Researcher: The target is an HTH cro/C1-type domain-containing protein from Sphingobium: MNIRTARRLSGLTRARFASAVGVSVGTLKRYERGTRFPTERRVIAIEQCLTRLGVNLADLDQPLAIGTAHQ

The starting antibody Fv, numbered sequentially along each chain, is: VH: QVQLQQSGAELMNPGASVKISCKSTGYNLTKVVMEWVKQRPGHGLEWMGEIIPLLDRINHNEKFKGKAIFTADASSNTAYMELSSLTSEDSAVYYCAREILFDVLGTHYWGQGTLVTVSA VL: DVLMTQTPLSLPVSLGDQASISCRSSQTKLNRNAKRFVEWYLQKPGQSPKLLIYKFSYRFSGVPDRVSGSGSGTDFTLKISRVEAEDLGVYYCFQLAKIPFTFGGGTKLEIK

The predicted pose of the binder on its target:
């Protein structure tokens, strides 16, 4: 869920954001819906991209979710 | 075998403009961040800004906003930096450097540098 | 802007000595993994800078294991366990966590 908020703060479409972080649009949709979670390596790439887009990651309530889902 | 080849040294009059090229071979500009770095004698390295062609985005160091303009031409695989209203403070070596946008490696390819000398 | 303060400015050594270079970030509220956005470069005379360390502690390809990076909080350290002639030059730390990205002032590693 935080990935969708972060992407919207960046001002990028899903297509452009997916290209920037090296995933398919389908994968990004699953990240945003919470039906799939990125690996830690993918989270780092997303954070690097967000920083270059001027997003302050401290403005997110939680770190981007990593593939350790719970209830 | 990625190379960044910069244009040659420039001797410029005060008030003129100069455009430095940085041609990428072996790798496509569409997936990179192209950084620009200034080095004056005795002043170390300064990050001037970057262009991100995939994102249609330019990030400036505010110090160089209005001084430096960054562009890129994907068809020629070349990035450019234009410096305007040159003064002696602009005399420096200018580097382009490359980072791959979605690969979390640091900036690891640097051009050879372009010396700009602004005469008195 | 984030200020990266390097010390010392000059580090005279004998070959075979251990060398230690310090870099301190002025920003205490970088994102949670601020360490991942610190790099180290070596610039030899007449050459472009070359990446040594990325993500504060990972050696780039071809960098010998006598060169290491570490960090805690806002403090980062580059160590060379046994200085060789190829290690001489100017070392820069660099942060890319917050625009504008900034270099440290440099540390010249030179023979006594």
């Amino acid at each position: 869920m935080n990935i969708r908020t972060a992407r919207r703060l960046s001002g990028l479409t899903r297509a452009r954001f997916a290209s920037a972080v090296g995933v398919s649009v389908g994968t990004l949709k699953r990240y945003e819906r919470g039906t799939r979670f990125p690996t830690e390596r993918r989270v780092i790439a997303i954070e690097q991209c967000l920083t270059r887009l001027g997003v302050n990651l401290a403005d997110l309530d939680q770190p981007l979710a990593i593939g350790t889902a719970h209830q | 075998q990625v190379q960044l080849q910069q244009s040659g040294a420039e001797l410029m009059n005060p008030g003129a403009s100069v455009k430095i090229s940085c041609k990428s071979t072996g790798y496509n500009l569409t997936k990179v961040v192209m950084e620009w770095v200034k080095q004056r004698p005795g002043h170390g390295l300064e990050w001037m800004g970057e262009i991100i062609p995939l994102l249609d985005r330019i990030n400036h160091n505010e110090k160089f906003k209005g001084k430096a303009i960054f562009t890129a031409d994907a068809s020629s695989n070349t990035a450019y930096m234009e410096l305007s209203s040159l003064t002696s403070e602009d005399s420096a070596v200018y580097y382009c450097a490359r980072e791959i946008l979605f690969d979390v490696l640091g900036t690891h390819y640097w051009g050879q540098g372009t010396l700009v000398t602004v005469s008195a | 802007d984030v200020l990266m303060t390097q010390t010392p400015l000059s580090l005279p050594v004998s070959l075979g000595d251990q060398a230690s270079i310090s870099c301190r970030s002025s920003q205490t509220k970088l994102n949670r993994n601020a360490k991942r956005f610190v790099e180290w470069y070596l610039q030899k005379p007449g050459q472009s800078p070359k990446l040594l360390i990325y993500k504060f502690s990972y050696r780039f390809s071809g960098v010998p294991d006598r060169v290491s990076g570490s960090g805690s909080g806002t403090d980062f350290t580059l160590k060379i366990s046994r200085v060789e002639a190829e290690d001489l030059g100017v070392y820069y730390c660099f942060q890319l966590a917050k625009i504008p990205f900034t270099f440290g002032g440099g540390t010249k590693l030179e023979i006594k």

Modeller: Every structure and outcome here is a computed prediction, with no binding measurements behind it.

Researcher: What happens with arginine in place of heavy Asn59 and tyrosine in place of light Phe101? The asparagine hydrogen-bonds to the backbone of target Arg52, and the phenylalanine rests against the same residue.

Modeller: That candidate ranks far worse than the start, which remains the incumbent. No reliable binding arrangement emerges. Both changes may disturb the surroundings of target Arg52, but their effects can't be separated.

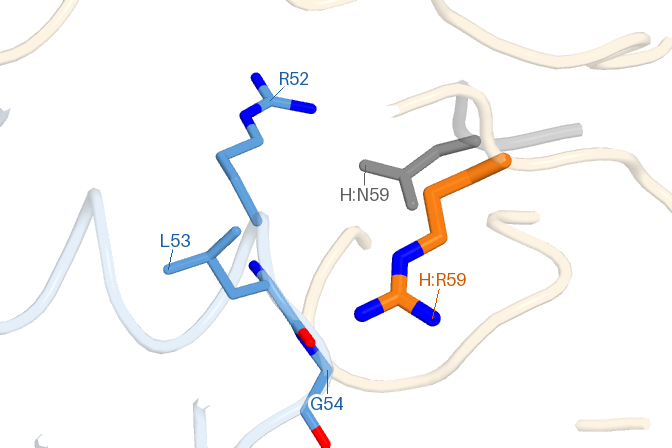
Arginine in place of heavy Asn59 near target Arg52 and Leu53, with the old side chain gray, the new one orange and target residues blue. Each close-up shows one of several predicted models, with close polar atoms joined by dashes; the text counts only contacts that most of the models share.

Researcher: And tryptophan in place of light Phe101, with alanine in place of light Asn31, which grazes target Leu57?

Modeller: The ranking hardly moves, so neither is kept. The alanine makes no lasting contact, while the tryptophan lies against target Thr51 and Arg52. There seems to be room for a larger ring.

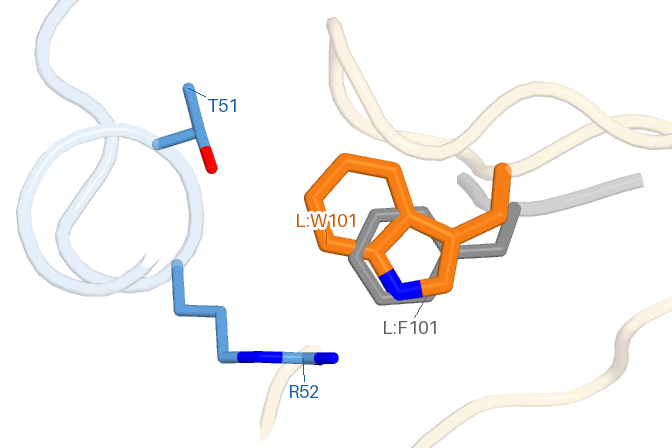
Tryptophan in place of light Phe101, beside target Thr51 and Arg52.

Researcher: What about phenylalanine in place of heavy Asn59, the backbone partner of target Arg52?

Modeller: It ranks worse. The ring meets target Leu53 but cannot make the asparagine's hydrogen bond, and heavy Arg57 also loses its bond to target Arg52. New contacts elsewhere apparently don't compensate.

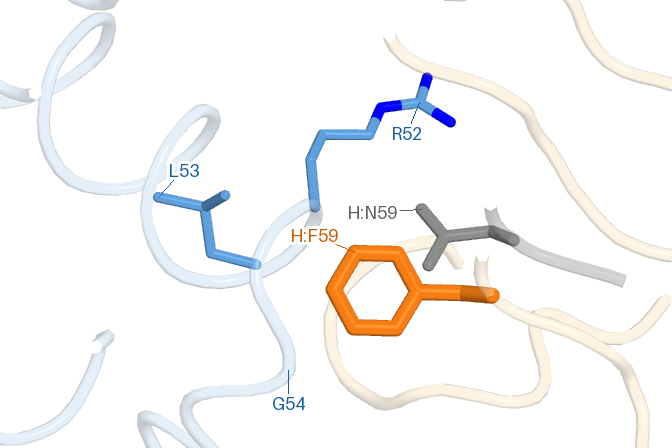
Phenylalanine in place of heavy Asn59, near target Arg52 and Leu53.

Researcher: Light Asn33, in CDR-L1, only brushes target Glu47. How does glutamine in its place fare?

Modeller: It ranks level with the incumbent and is dropped. The longer side chain reaches target Glu47 and Pro63 and hydrogen-bonds to the Gln62 backbone, so extra contacts alone don't guarantee a gain.

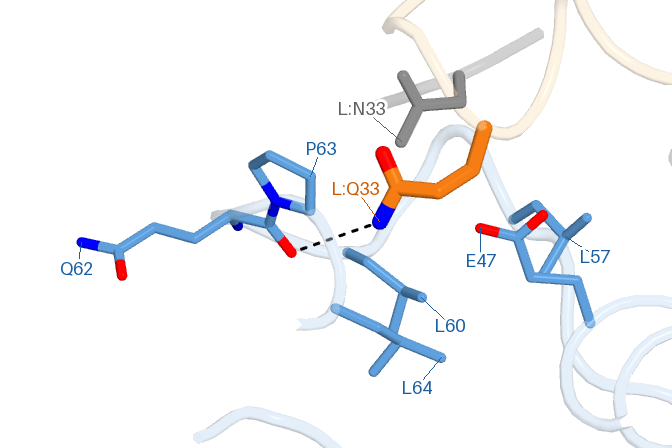
Glutamine in place of light Asn33 near target Glu47, Gln62 and Pro63, with the old binder overlaid on the new pose.

Researcher: Take histidine in place of heavy Arg57 and proline in place of heavy Val104. The arginine bonds to the backbone of target Arg52 and Leu53 and leans on Leu53. The valine touches target Ile44 and Ala45.

Modeller: The pair ranks better and becomes the incumbent. Histidine keeps all but the Leu53 hydrogen bond, and proline keeps both of valine's contacts. Proline may stiffen CDR-H3, and histidine may ease charge repulsion near target Arg52, but neither can be credited alone.

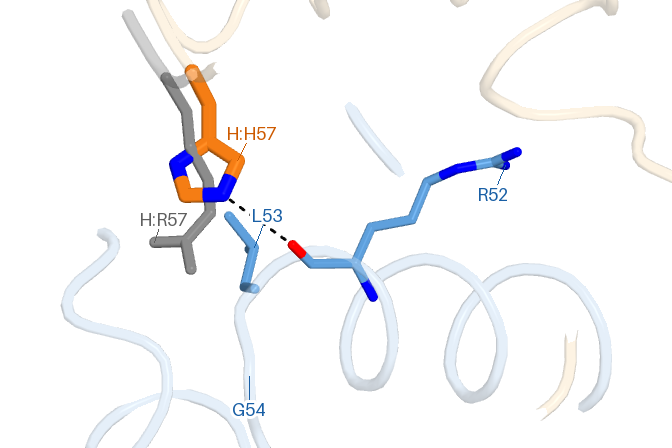
Histidine in place of heavy Arg57, near target Arg52 and Leu53.

Researcher: What of valine in place of light Leu30 and asparagine in place of light Phe101? In the incumbent, the leucine touches target Ala58, and the ring covers target Thr51 and Arg52.

Modeller: This ranks far worse. Neither smaller residue holds a contact with the target. Losing the ring's broad surface is a plausible cause, though the shortened leucine may contribute.

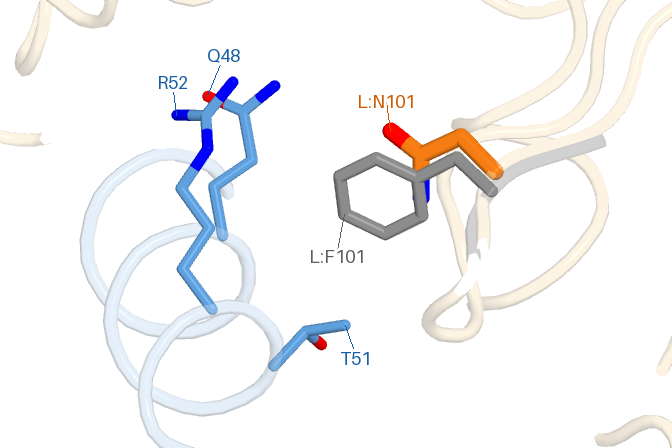
Asparagine in place of light Phe101, with target Gln48, Thr51 and Arg52.

Researcher: Heavy Val33, in CDR-H1, sits against target Arg52. Does isoleucine in its place matter?

Modeller: The rank is essentially unchanged, so valine stays. Isoleucine makes the same contact, while CDR-H3 gives up touches on target Ala20 and Val21. The extra carbon seems merely tolerated.

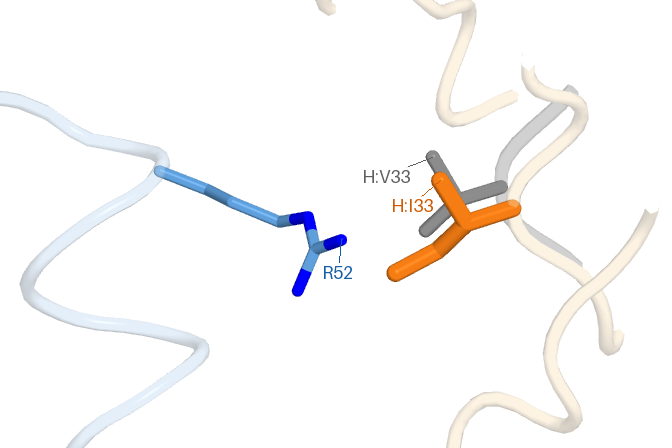
Isoleucine in place of heavy Val33, beside target Arg52.

Researcher: How about leucine in place of light Arg36, which lies against target Ile44 and forms a salt bridge with Glu47?

Modeller: It ranks about the same and isn't adopted. Leucine keeps the Ile44 contact, and light Asn33 now hydrogen-bonds to target Glu47. The salt bridge looks dispensable, perhaps because that neighbour steps in.

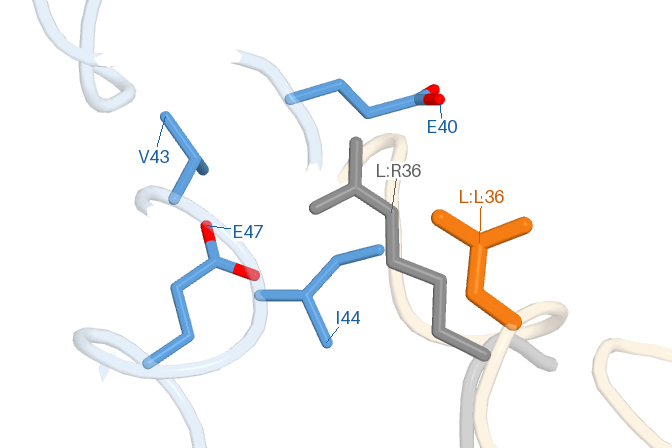
Leucine in place of light Arg36, near target Ile44 and Glu47.

Researcher: And proline in place of light Ala97, a CDR-L3 residue just within reach of target Thr51?

Modeller: The candidate ranks worse. The local contact stays faint, but heavy Phe102 shifts from target Val21 and Gly22 to Ala45, Gln48 and Cys49. Proline's backbone constraint may be felt across the interface, though the contacts don't show how.

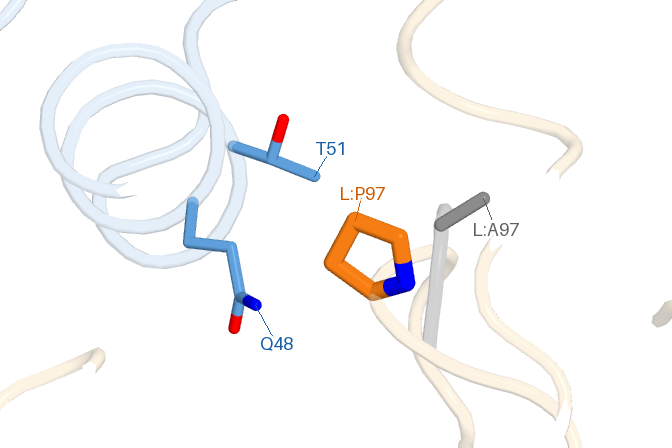
Proline in place of light Ala97, near target Gln48 and Thr51.

Researcher: Suppose we have arginine in place of heavy His57, which contacts target Arg52 and Leu53, plus isoleucine in place of light Leu96, whose backbone bonds to target Gln48.

Modeller: Together they rank worse. Arginine regains its bond to the target Leu53 backbone, and the isoleucine's backbone bonds to target Thr51 instead of Gln48. That fits a preference for histidine, but a shifted CDR-L3 could equally be responsible.

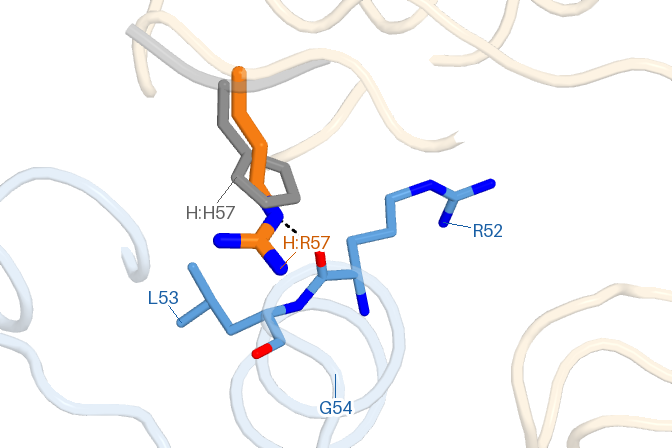
Arginine in place of heavy His57, near target Arg52 and Leu53.

Researcher: Heavy Glu50, in CDR-H2, lies against target Arg52 and forms a salt bridge with it. What does tyrosine in its place do?

Modeller: It ranks far worse, and the complex has no dependable placement. Tyrosine removes a negative charge beside the arginine and adds bulk, so the likely cost is a spoiled pocket.

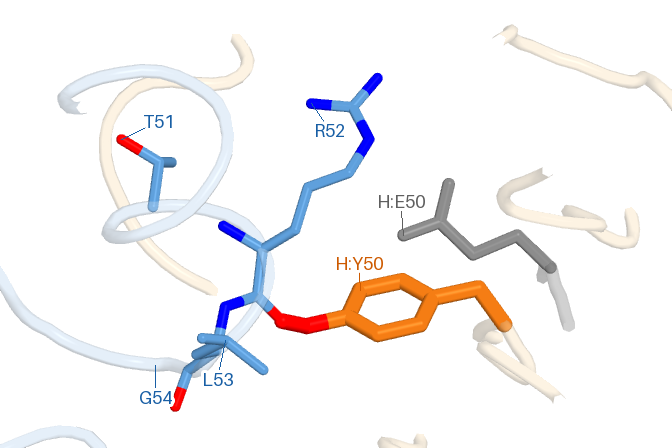
Tyrosine in place of heavy Glu50, with target Thr51, Arg52 and Leu53.

Researcher: Consider tyrosine in place of light Arg36, the partner of target Ile44 and Glu47, with glutamine in place of light Leu96, whose backbone bonds to target Gln48.

Modeller: Again the candidate ranks far worse, with no trustworthy structure to inspect. Since leucine is tolerated at light 36, the lost salt bridge alone is an unlikely explanation. The ring's bulk or the polar glutamine could be the problem.

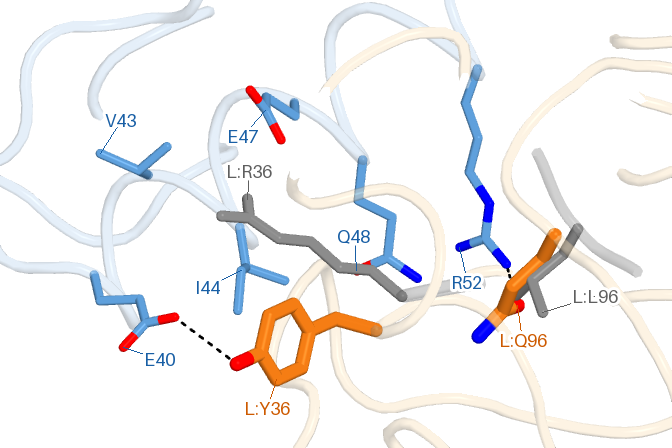
Tyrosine in place of light Arg36 and glutamine in place of light Leu96, with target Ile44, Glu47 and Gln48.

Researcher: What about leucine in place of light Ile99, which rests on target Arg52 from CDR-L3?

Modeller: That ranks better and takes over as the incumbent. Leucine touches the same residue, so the contacts don't explain the gain. Branching farther from the backbone may simply fit more comfortably.

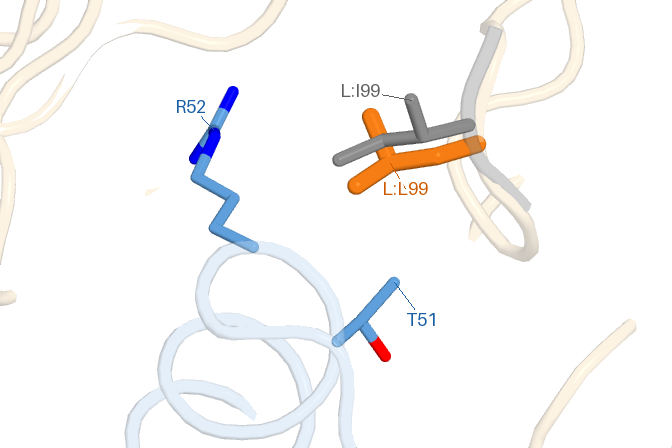
Leucine in place of light Ile99, beside target Thr51 and Arg52.

Researcher: Heavy Phe102, in CDR-H3, covers target Val21 and Gly22, and its backbone bonds to target Arg42. How does leucine in its place do?

Modeller: It ranks worse. Only the Val21 contact survives, and nearby heavy leucines lose target Leu12, Ser19 and Ala20. The flat ring probably helps seat this whole patch.

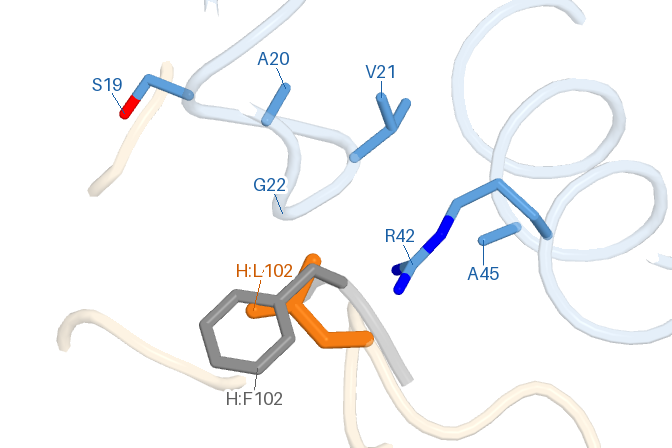
Leucine in place of heavy Phe102, near target Val21, Gly22 and Arg42.

Researcher: And aspartate in place of heavy Leu105, which touches target Ile44?

Modeller: The result ranks worse despite a new salt bridge to target Arg41. The Ile44 contact goes, as do heavy-chain contacts with target Leu12 and Ser19. A charge pair seems a poor trade for nonpolar contact here.

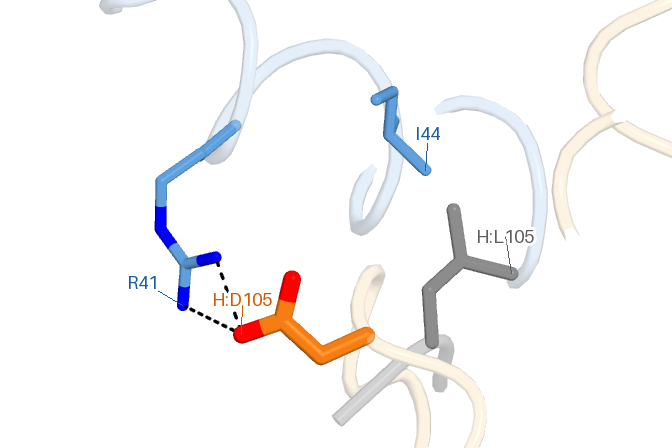
Aspartate in place of heavy Leu105, near target Arg41 and Ile44.

Researcher: What if we have tryptophan in place of heavy Glu50, the salt-bridge partner of target Arg52, and glutamate in place of heavy Phe102, over target Val21 and Gly22?

Modeller: This combination ranks worse. Tryptophan lies against target Arg52 without a salt bridge, and heavy Asn59 loses its bond there. Glutamate keeps the phenylalanine's contacts and adds a backbone bond to target Ala20. The missing charge at heavy 50 is a suspect, as with tyrosine, but either change could contribute.

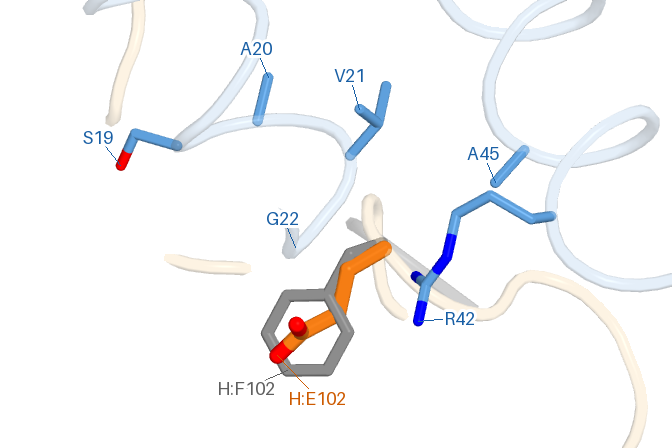
Glutamate in place of heavy Phe102, near target Ala20, Val21, Gly22 and Arg42.

Researcher: Light Asn31 now rests against target Leu57. What does alanine in its place do on its own?

Modeller: It ranks better, giving a new incumbent. Alanine only skims target Ala58, while light Tyr58 gains a hydrogen bond to target Glu40. Removing a polar group beside a leucine may help the light chain settle. The earlier level result includes the tryptophan and a different incumbent, so context may matter.

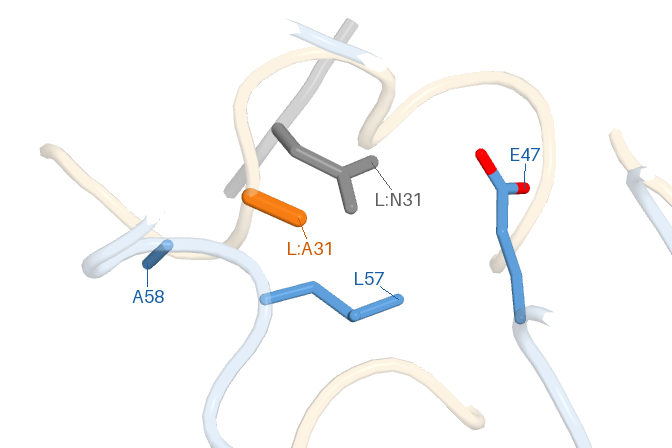
Alanine in place of light Asn31, near target Leu57 and Ala58.

Researcher: How about glutamate in place of heavy Asp56, which grazes target Arg16, with aspartate in place of heavy Leu105, now touching target Arg41 and Ile44?

Modeller: That candidate ranks far worse. Glutamate remains marginal, and aspartate again pairs with target Arg41 at the expense of Ile44. Heavy Phe102 also loses its bond to target Arg42. The aspartate probably contributes, given its result alone, but the steeper fall can't be assigned.

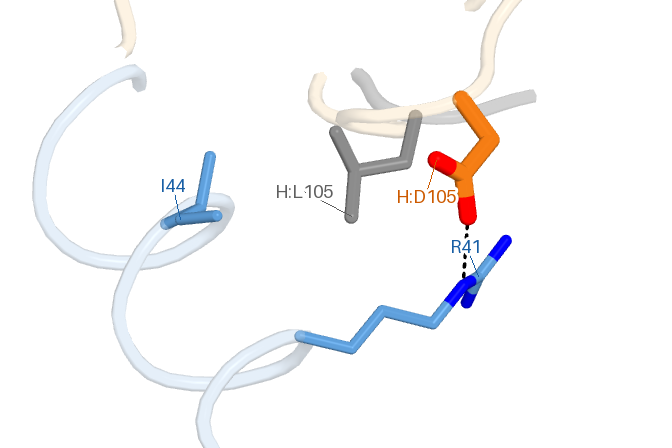
Aspartate in place of heavy Leu105, beside target Arg41 and Ile44.

Researcher: Which design is best overall?

Modeller: The one carrying heavy His57 and Pro104 with light Ala31 and Leu99. It ranks far better than the start, and its interface is predicted with confidence: VH: QVQLQQSGAELMNPGASVKISCKSTGYNLTKVVMEWVKQRPGHGLEWMGEIIPLLDHINHNEKFKGKAIFTADASSNTAYMELSSLTSEDSAVYYCAREILFDPLGTHYWGQGTLVTVSA VL: DVLMTQTPLSLPVSLGDQASISCRSSQTKLARNAKRFVEWYLQKPGQSPKLLIYKFSYRFSGVPDRVSGSGSGTDFTLKISRVEAEDLGVYYCFQLAKLPFTFGGGTKLEIK

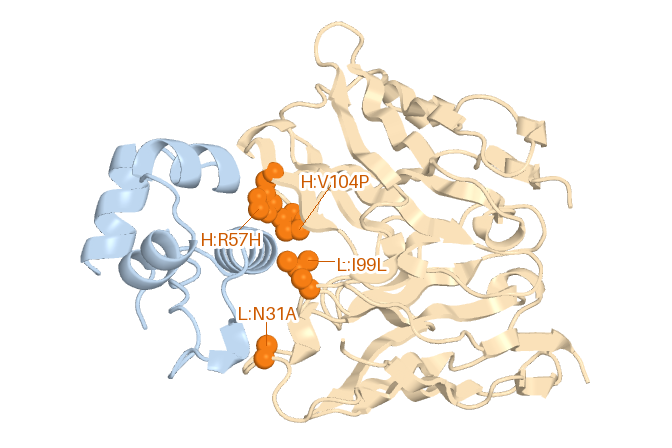
The final complex, with the target pale blue, the binder pale orange and side chains that differ from the start as orange spheres.

Researcher: So what does this target want from a binder?

Modeller: The predictions favor enclosing target Arg52. Heavy Glu35, Glu50 and Glu99 supply negative charge, while heavy Val33 and Ile52 and light Leu99 and Phe101 form nonpolar walls. Light 101 appears to want a large nonpolar ring. Compact hydrogen-bond donors, heavy His57 and Asn59, hold the arginine's backbone.

On the flanks, they favor phenylalanine at heavy 102 over target Val21 and Gly22, and nonpolar residues, heavy Pro104 and Leu105, against target Ile44. Light 31 does better small, while light 33 and 36 allow some freedom.

They argue against rings at heavy 50 or 59, proline at light 97 and aspartate at heavy 105. Replacing light Leu96 also looks risky, though the evidence comes only from paired changes. Above all, the predictions favor preserving the Arg52 pocket and its nonpolar flanks over adding contacts at the edges.